Mutants of a minibinder against a bacterial response regulatory domain

The target was a response regulatory domain-containing protein from Pseudomonadota, possibly one domain of a longer chain. Proteins of this family typically relay signals received from partner kinases.

Target sequence: MNKPLLLIVDDDALMVDLVSSIGEDAGFDICQTTNSEAFQQAWLTNPPRAIIMDIVMPGMDGMALLLWLSEQNCTTPIILMSGYAGKYLGLAEKLGTATGENIIGTLDKPFNIDKLEVLLEKALQVSES

The binder was a 76-residue minibinder.

Starting design: SAVERFAAQIKILPEIGELIRELEEALAAGDVDQREEKELTLRNARQGRVALFEFAERMAKEDPAFGAIFERFLAQ

Computed backbone of the complex, before any changes:
């Protein structure tokens, strides 16, 4: 596969479409998932170059998913998103960092498109090889 | 170090607890501002606290150094 893969987990179809469009413009192939089981299967099947994760979703806990990624020894750049920014997003970032994961930024919904573009570019630089 | 990372991980448990209490108080007071978001976040925070606690238990069982740290944390 020539293009880097962006793996997205978010149950909001409109948000997934927006993030996907921005990711494609940034040069990524996109893998969209809407729940933790689909995310885990996608990650295991084709490890991505970057991850965008909504940490507050119905039926899924983003912290549990971060802990799962830690058990996979994931070093992939992770961007965290939340519609309710507050303390929980900060705690998820803290946990990911404490776990040794590469949290490269956070986004509050609604997010600044320019900030997402910057974070995607940053993700490409982390895994230069 | 792995020990320092584990200590940092378990320190997040009381912070989640504080957030849970804050959300419970806001919702009980009838705060309708972003109520659905608060309810979802509360559900996620409760699940996250359980997940982190279970993770900590597994780590503590597998390594005596983590066990000692976790026992000290629990005694607080």
């Amino acid at each position: 596969m020539n293009k880097p893969l962006l793996l997205i987990v978010d149950d909001d179809a409109l948000m997934v479409d927006l993030v996907s469009s921005i990711g494609e413009d940034a040069g990524f192939d996109i893998c969209q998932t809407t729940n933790s089981e689909a995310f885990q299967q996608a990650w295991l099947t084709n490890p991505p170059r970057a991850i965008i994760m909504d940490i507050v979703m119905p039926g899924m806990d983003g912290m549990a998913l971060l802990l799962w990624l830690s058990e996979q020894n994931c070093t992939t750049p992770i961007i965290l998103m939340s519609g309710y920014a507050g303390k929980y997003l900060g705690l998820a970032e803290k946990l990911g960092t404490a776990t040794g994961e590469n949290i490269i930024g956070t986004l509050d919904k609604p997010f600044n498109i320019d900030k997402l573009e910057v974070l995607l570019e940053k993700a490409l630089q982390v895994s230069e090889s | 170090s792995a020990v320092e990372r584990f200590a940092a991980q378990i320190k997040i448990l009381p912070e989640i607890g504080e957030l849970i209490r804050e959300l419970e108080e806001a919702l009980a007071a009838g705060d309708v501002d972003q109520r659905e978001e608060k309810e979802l976040t509360l559900r996620n925070a409760r699940q996250g606290r359980v997940a982190l606690f279970e993770f900590a238990e597994r780590m503590a069982k597998e390594d005596p150094a983590f066990g000692a740290i976790f026992e000290r944390f629990l005694a607080q």

Everything reported here, structures and outcomes alike, was computed by a structural model; the effects are plausible but have not been tested at the bench.

In the modelled complex, two binder helices lay against the target. On helix 1, Ile12, Ile16 and Leu19 covered target Lys87, Leu91, Lys94, Leu95 and Met63, while Glu15 and Glu22 formed salt bridges with target Lys94 and Lys87. On helix 2, Leu40 sat on target Val56, Met57 and Pro58, and Phe55 on target Leu67 and Glu71. Asn44 bonded through its side chain to the backbone of target Met57 and through its own backbone to target Tyr88. Arg58 paired with target Glu71. Each mutant below was compared with the current lead, the best design at that point.

1. The first replacement was E15D, on helix 1. The mutant's predicted grip on the target was no tighter or looser than before, so the starting design remained the current lead. Glu15 had rested on target Leu91 and formed a salt bridge with target Lys94, and Asp15 did both. The shorter side chain kept its negative charge, which probably explains the small effect.

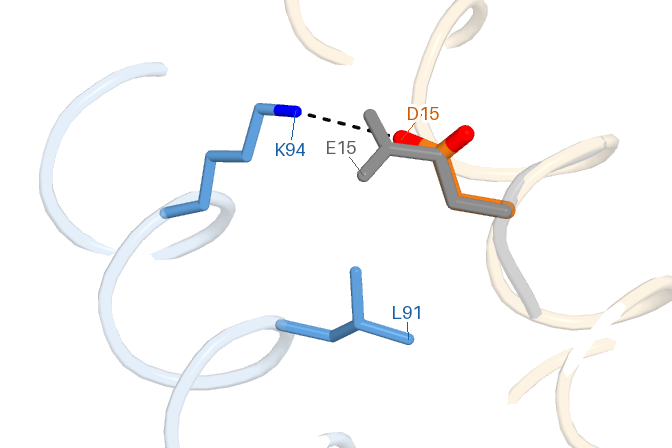
Close-up of E15D with target Leu91 and Lys94; the old side chain is gray, the new one orange and the target's residues blue. Throughout, dashed lines are the polar contacts of just the one model drawn; a bond that most other predictions lack is treated as absent in the text.

2. This mutant carried two helix 1 replacements, I16L and L23R. It was predicted to bind about as tightly as the current lead, which was retained. Leu16 kept the contact with target Met63 and added target Leu91. Arg23 lost Leu23's contact with target Tyr84, as did binder Gln34 and Thr41, while Leu40 gained one. These gains and losses may have roughly cancelled, though the pair does not show what either replacement did alone.

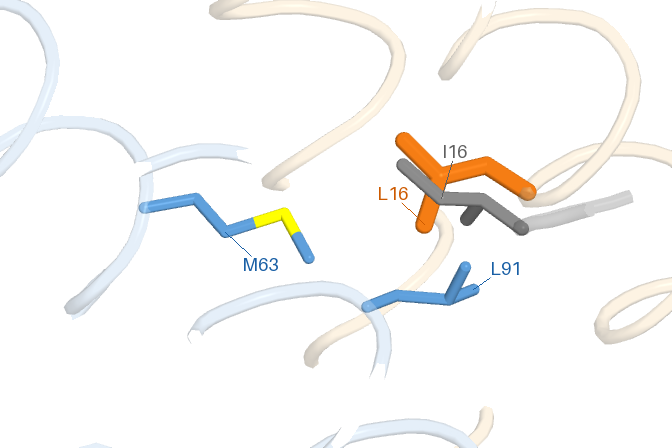
Close-up of I16L with target Met63 and Leu91.

3. Here L19F was examined, in the middle of helix 1. Binding was predicted to be enhanced by it, and the mutant became the current lead. Phe19 touched the same target residues as Leu19 had: Lys87, Tyr88 and Leu91. Nearby, the Gln9 side chain gained a hydrogen bond to the backbone of target Ala98 but lost target Leu95, and Asn44 no longer packed against target Tyr88. The larger aromatic side chain probably suited this surface, which includes a tyrosine.

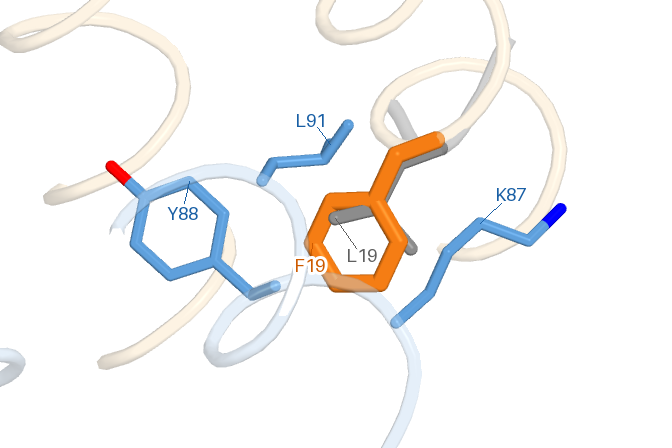
Close-up of L19F with target Lys87, Tyr88 and Leu91.

4. Q9W, near the start of helix 1, seemed in the model to be strongly unfavorable to binding, and the current lead stood. Gln9 had touched target Ala98 and Thr99 and bonded to the backbone of Ala98. Trp9 gave up that bond and reached target Leu95 and Thr99 instead. Elsewhere, binder Ile16 lost target Met63 and Ala51 lost target Ala64, although Phe19 gained Tyr84. The likely problem was bulk, with the large ring system disturbing its neighbors.

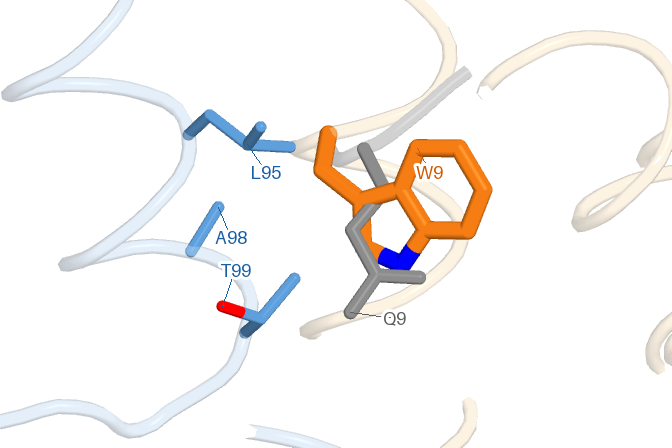
Close-up of Q9W with target Leu95, Ala98 and Thr99.

5. The next replacement was G48E, on helix 2. The mutant's predicted grip on the target was much looser than before, and the current lead was kept. Gly48 had made only slight contact with target Asp61, Met63 and Tyr88. Glu48 packed against Asp61, Gly62 and Met63 and bonded to the backbone of the last two, but it also set a negative charge near Asp61. Asn44's backbone bond to target Tyr88 disappeared, as did Ala51's contact with Ala64. A long side chain probably crowded a place where glycine had none.

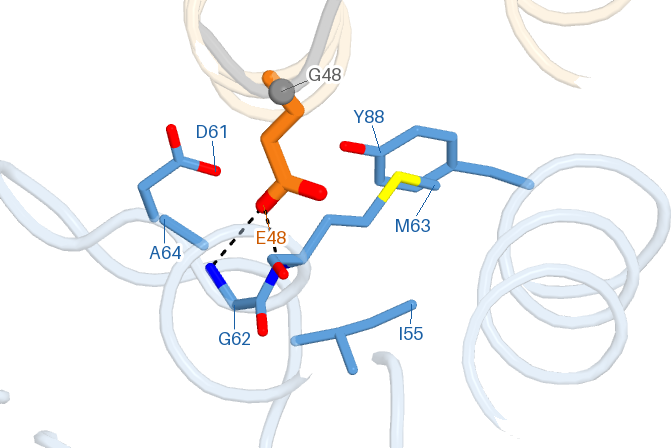
Close-up of G48E with target Ile55, Asp61, Gly62, Met63, Ala64 and Tyr88.

6. Two replacements were made together, Q9L on helix 1 and A51D on helix 2. The mutant was predicted to bind more tightly than the current lead and took its place. Leu9 lost Gln9's bond to the backbone of target Ala98 but still packed on Ala98 and Thr99. Asp51 kept the contact with target Ala64, despite lying near the like-charged Asp61. A greasy side chain may suit the Ala98 patch, but the two effects were never separated.

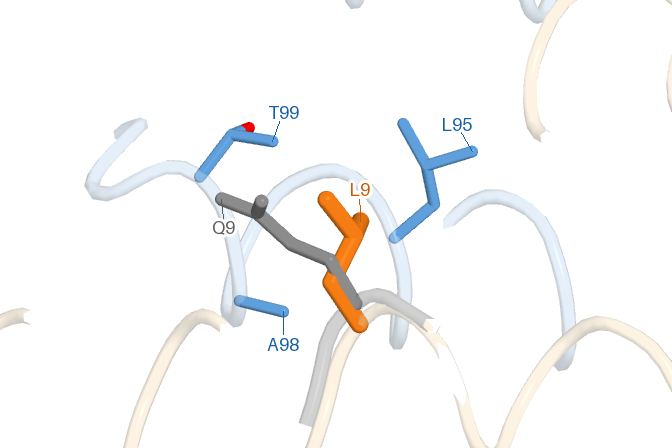
Close-up of Q9L with target Leu95, Ala98 and Thr99.

7. Here N44H was examined, on helix 2. Binding was predicted to be greatly diminished by it, and the current lead was unchanged. Asn44 had packed on target Val56, with a side-chain bond to the backbone of Met57 and a backbone bond to Tyr88. For His44 the model did not settle on a reliable placement, so no new contacts can be read and the cause remains open.

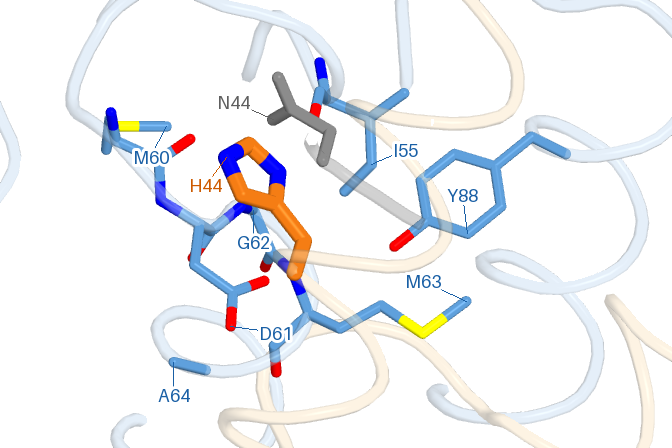
Close-up of N44H, laid onto the earlier design's pose, with target Ile55, Met60, Asp61, Gly62, Met63, Ala64 and Tyr88.

8. V32R, in the loop between the helices, seemed in the model to be inconsequential for binding, and the current lead stayed in place. Neither Val32 nor Arg32 held any lasting contact with the target. A position this detached would be expected to have little influence, even when a greasy side chain becomes a charged one.

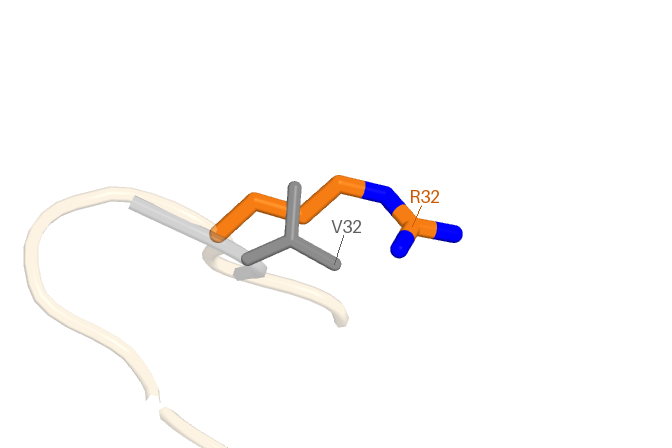
Close-up of V32R, where no target residue is close enough to be drawn.

9. N44H was now combined with Q47R, also on helix 2. The mutant's predicted grip was looser than before, and the current lead was retained. His44 kept Asn44's contacts and bonds and added target Met60 and Tyr88, including a bond to the backbone of Met60. Arg47 packed on target Asp61, which Gln47 had only grazed. These contacts do not explain the loss. It was smaller than with N44H alone, so the positive charge near Asp61 may have compensated in part.

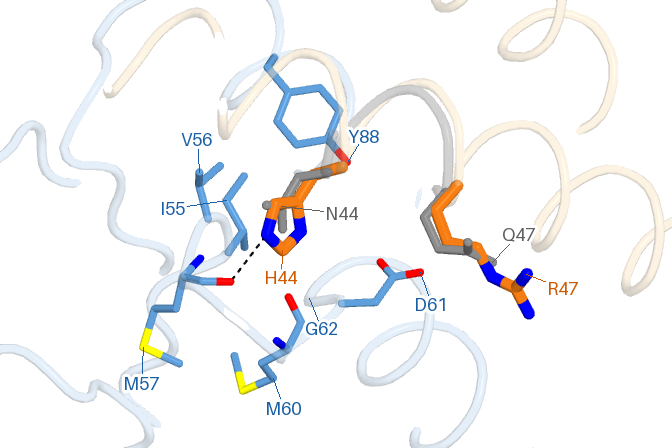
Close-up of N44H and Q47R with target Ile55, Val56, Met57, Met60, Asp61, Gly62 and Tyr88.

10. This mutant joined L40D and F55M, both on helix 2. It was predicted to bind far less tightly than the current lead, which was kept. Leu40 had covered target Val56, Met57 and Pro58; Asp40 made only a marginal contact with Val56. Met55 held target Leu67 but lost Glu71, and Leu9 lost Thr99. A charged side chain is a poor match for a greasy patch, which may account for part of the loss, but the shares of the two replacements are unknown.

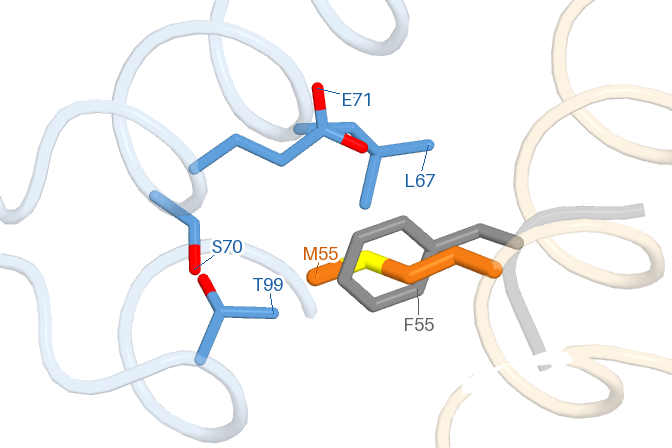
Close-up of F55M with target Leu67, Ser70, Glu71 and Thr99.

11. Here F6Y was examined, on helix 1. Binding was predicted to be unaffected by it, and the current lead did not change. Neither Phe6 nor Tyr6 had a steady contact with the target. The added hydroxyl therefore probably had nothing on the target to act on.

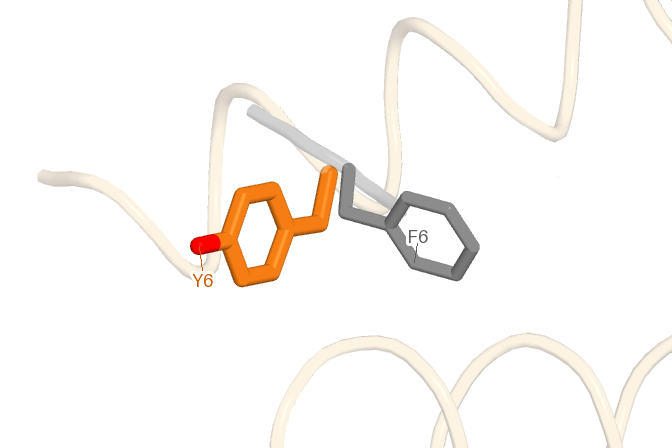
Close-up of F6Y, where no target residue is close enough to be drawn.

12. R5L on helix 1 and N44Y on helix 2, made together, seemed in the model to be strongly unfavorable to binding, and the current lead stood. Arg5 had packed on target Ala98, while Leu5 made only faint contact with Thr97 and Ala98. Tyr44 lost target Val56 but packed on Met57, Met60 and Asp61, bonded to the backbone of Met57, Gly59 and Met60, and kept the backbone bond to Tyr88. The contacts at position 44 thus grew, and they do not explain the result.

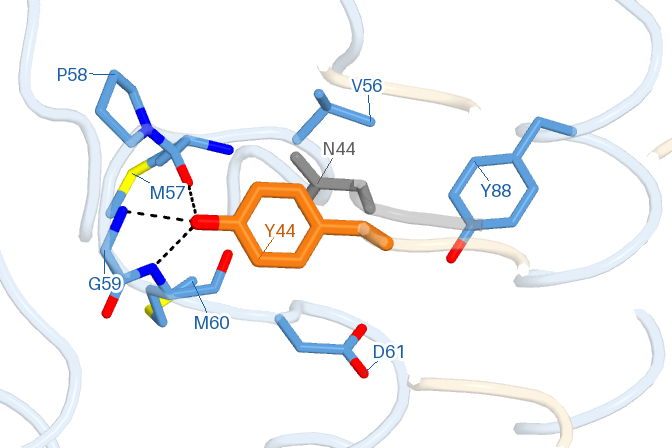
Close-up of N44Y with target Val56, Met57, Pro58, Gly59, Met60, Asp61 and Tyr88.

13. The replacement was T41I, on helix 2. The mutant's predicted grip on the target was much looser than before, and the current lead remained. Thr41 had packed on target Tyr88 and bonded through its side chain to the backbone of Tyr84. Ile41 could not be placed with any confidence. Isoleucine has no hydroxyl and cannot make that bond, a likely source of the loss.

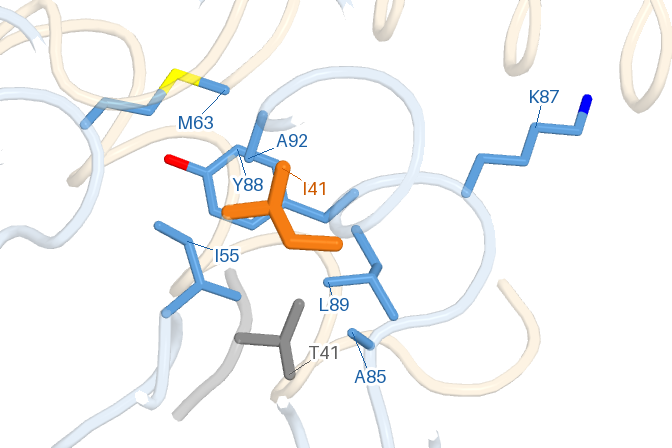
Close-up of T41I, laid onto the earlier design's pose, with target Ile55, Met63, Ala85, Lys87, Tyr88, Leu89 and Ala92.

14. Two tyrosines were introduced on helix 2, E37Y and F55Y. The mutant was predicted to bind far less tightly than the current lead, which was retained. Glu37 had rested on target Tyr84, and Phe55 on target Leu67 and Glu71. Neither tyrosine received a dependable position in the model, so the contacts give no explanation, and the two replacements cannot be told apart.

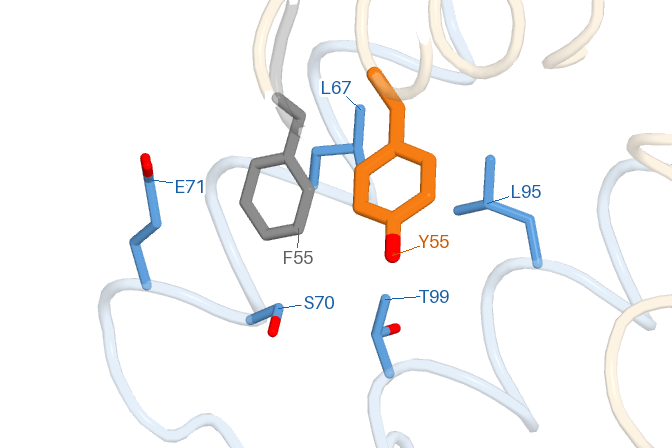
Close-up of F55Y, laid onto the earlier design's pose, with target Leu67, Ser70, Glu71, Leu95 and Thr99.

15. Here I12Q on helix 1 and T41M on helix 2 were examined together. Binding was predicted to be greatly diminished by them, and the current lead held. Gln12 kept target Lys94 but lost Leu95. Met41 packed on target Val56, Tyr84 and Tyr88 but lost the bond to the backbone of Tyr84. Leu9 also lost Thr99, and Glu37 lost Tyr84. The missing hydroxyl at position 41 may again have mattered, though the pair leaves its share uncertain.

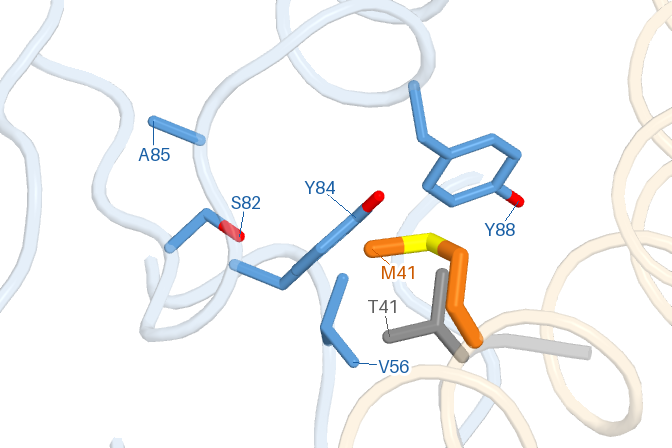
Close-up of T41M with target Val56, Ser82, Tyr84, Ala85 and Tyr88.

16. L9I on helix 1 and F55M on helix 2, taken together, seemed in the model to be unfavorable to binding, and the current lead was kept. Ile9 left target Ala98 and Thr99 for Leu67, and Met55 again lost Glu71. Arg5 gained Ser70 and Thr99, while Ile12 exchanged Leu95 for Leu91 and Ile16 lost Met63. The altered side-chain shapes may have fitted less well, but neither replacement was isolated.

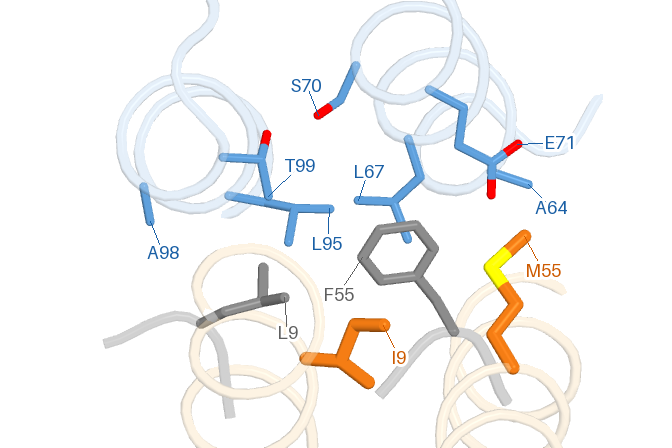
Close-up of F55M and L9I with target Ala64, Leu67, Ser70, Glu71, Leu95, Ala98 and Thr99.

The best design overall was therefore the mutant from trial 6, which carried L19F, Q9L and A51D. It was predicted to bind far more tightly than the starting design.

Final design: SAVERFAALIKILPEIGEFIRELEEALAAGDVDQREEKELTLRNARQGRVDLFEFAERMAKEDPAFGAIFERFLAQ

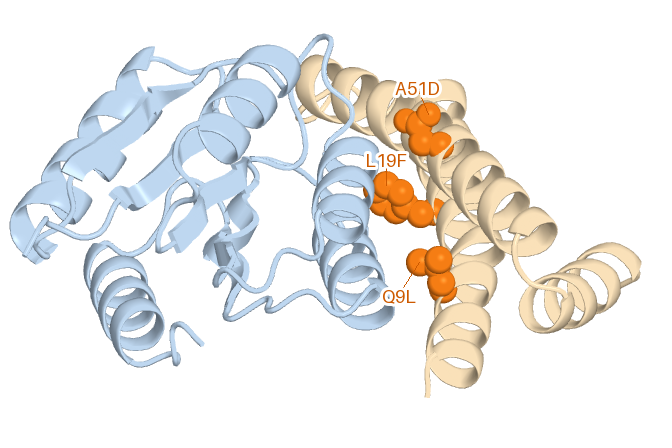
The whole final complex, with the target pale blue, the binder pale orange and the side chains that differ from the start shown as orange spheres.

What this target wants from a binder, as far as the predictions go, is two helices with greasy side chains at their core and a few well-placed polar groups. On helix 1, they favored Phe at position 19, against target Lys87 and Tyr88. At position 9 they favored Leu near Ala98 and Thr99, though it arrived with A51D; Trp there is best avoided, and Ile did poorly alongside F55M. An acid at position 15 suits target Lys94, and Glu or Asp served equally.

On helix 2, the predictions favored keeping Asn44 and Thr41, small polar residues that bond to the target's backbone. His44 and Ile41 each failed alone, and extra contacts at position 44 did not rescue the mutants that had them. Gly48 is best left without a side chain. Leu40 and Phe55 appear to want greasy and aromatic side chains respectively, and Ile12 a greasy one, but their replacements were tested only in pairs. Positions 6 and 32, which lie away from the target, tolerated change and offered little to gain.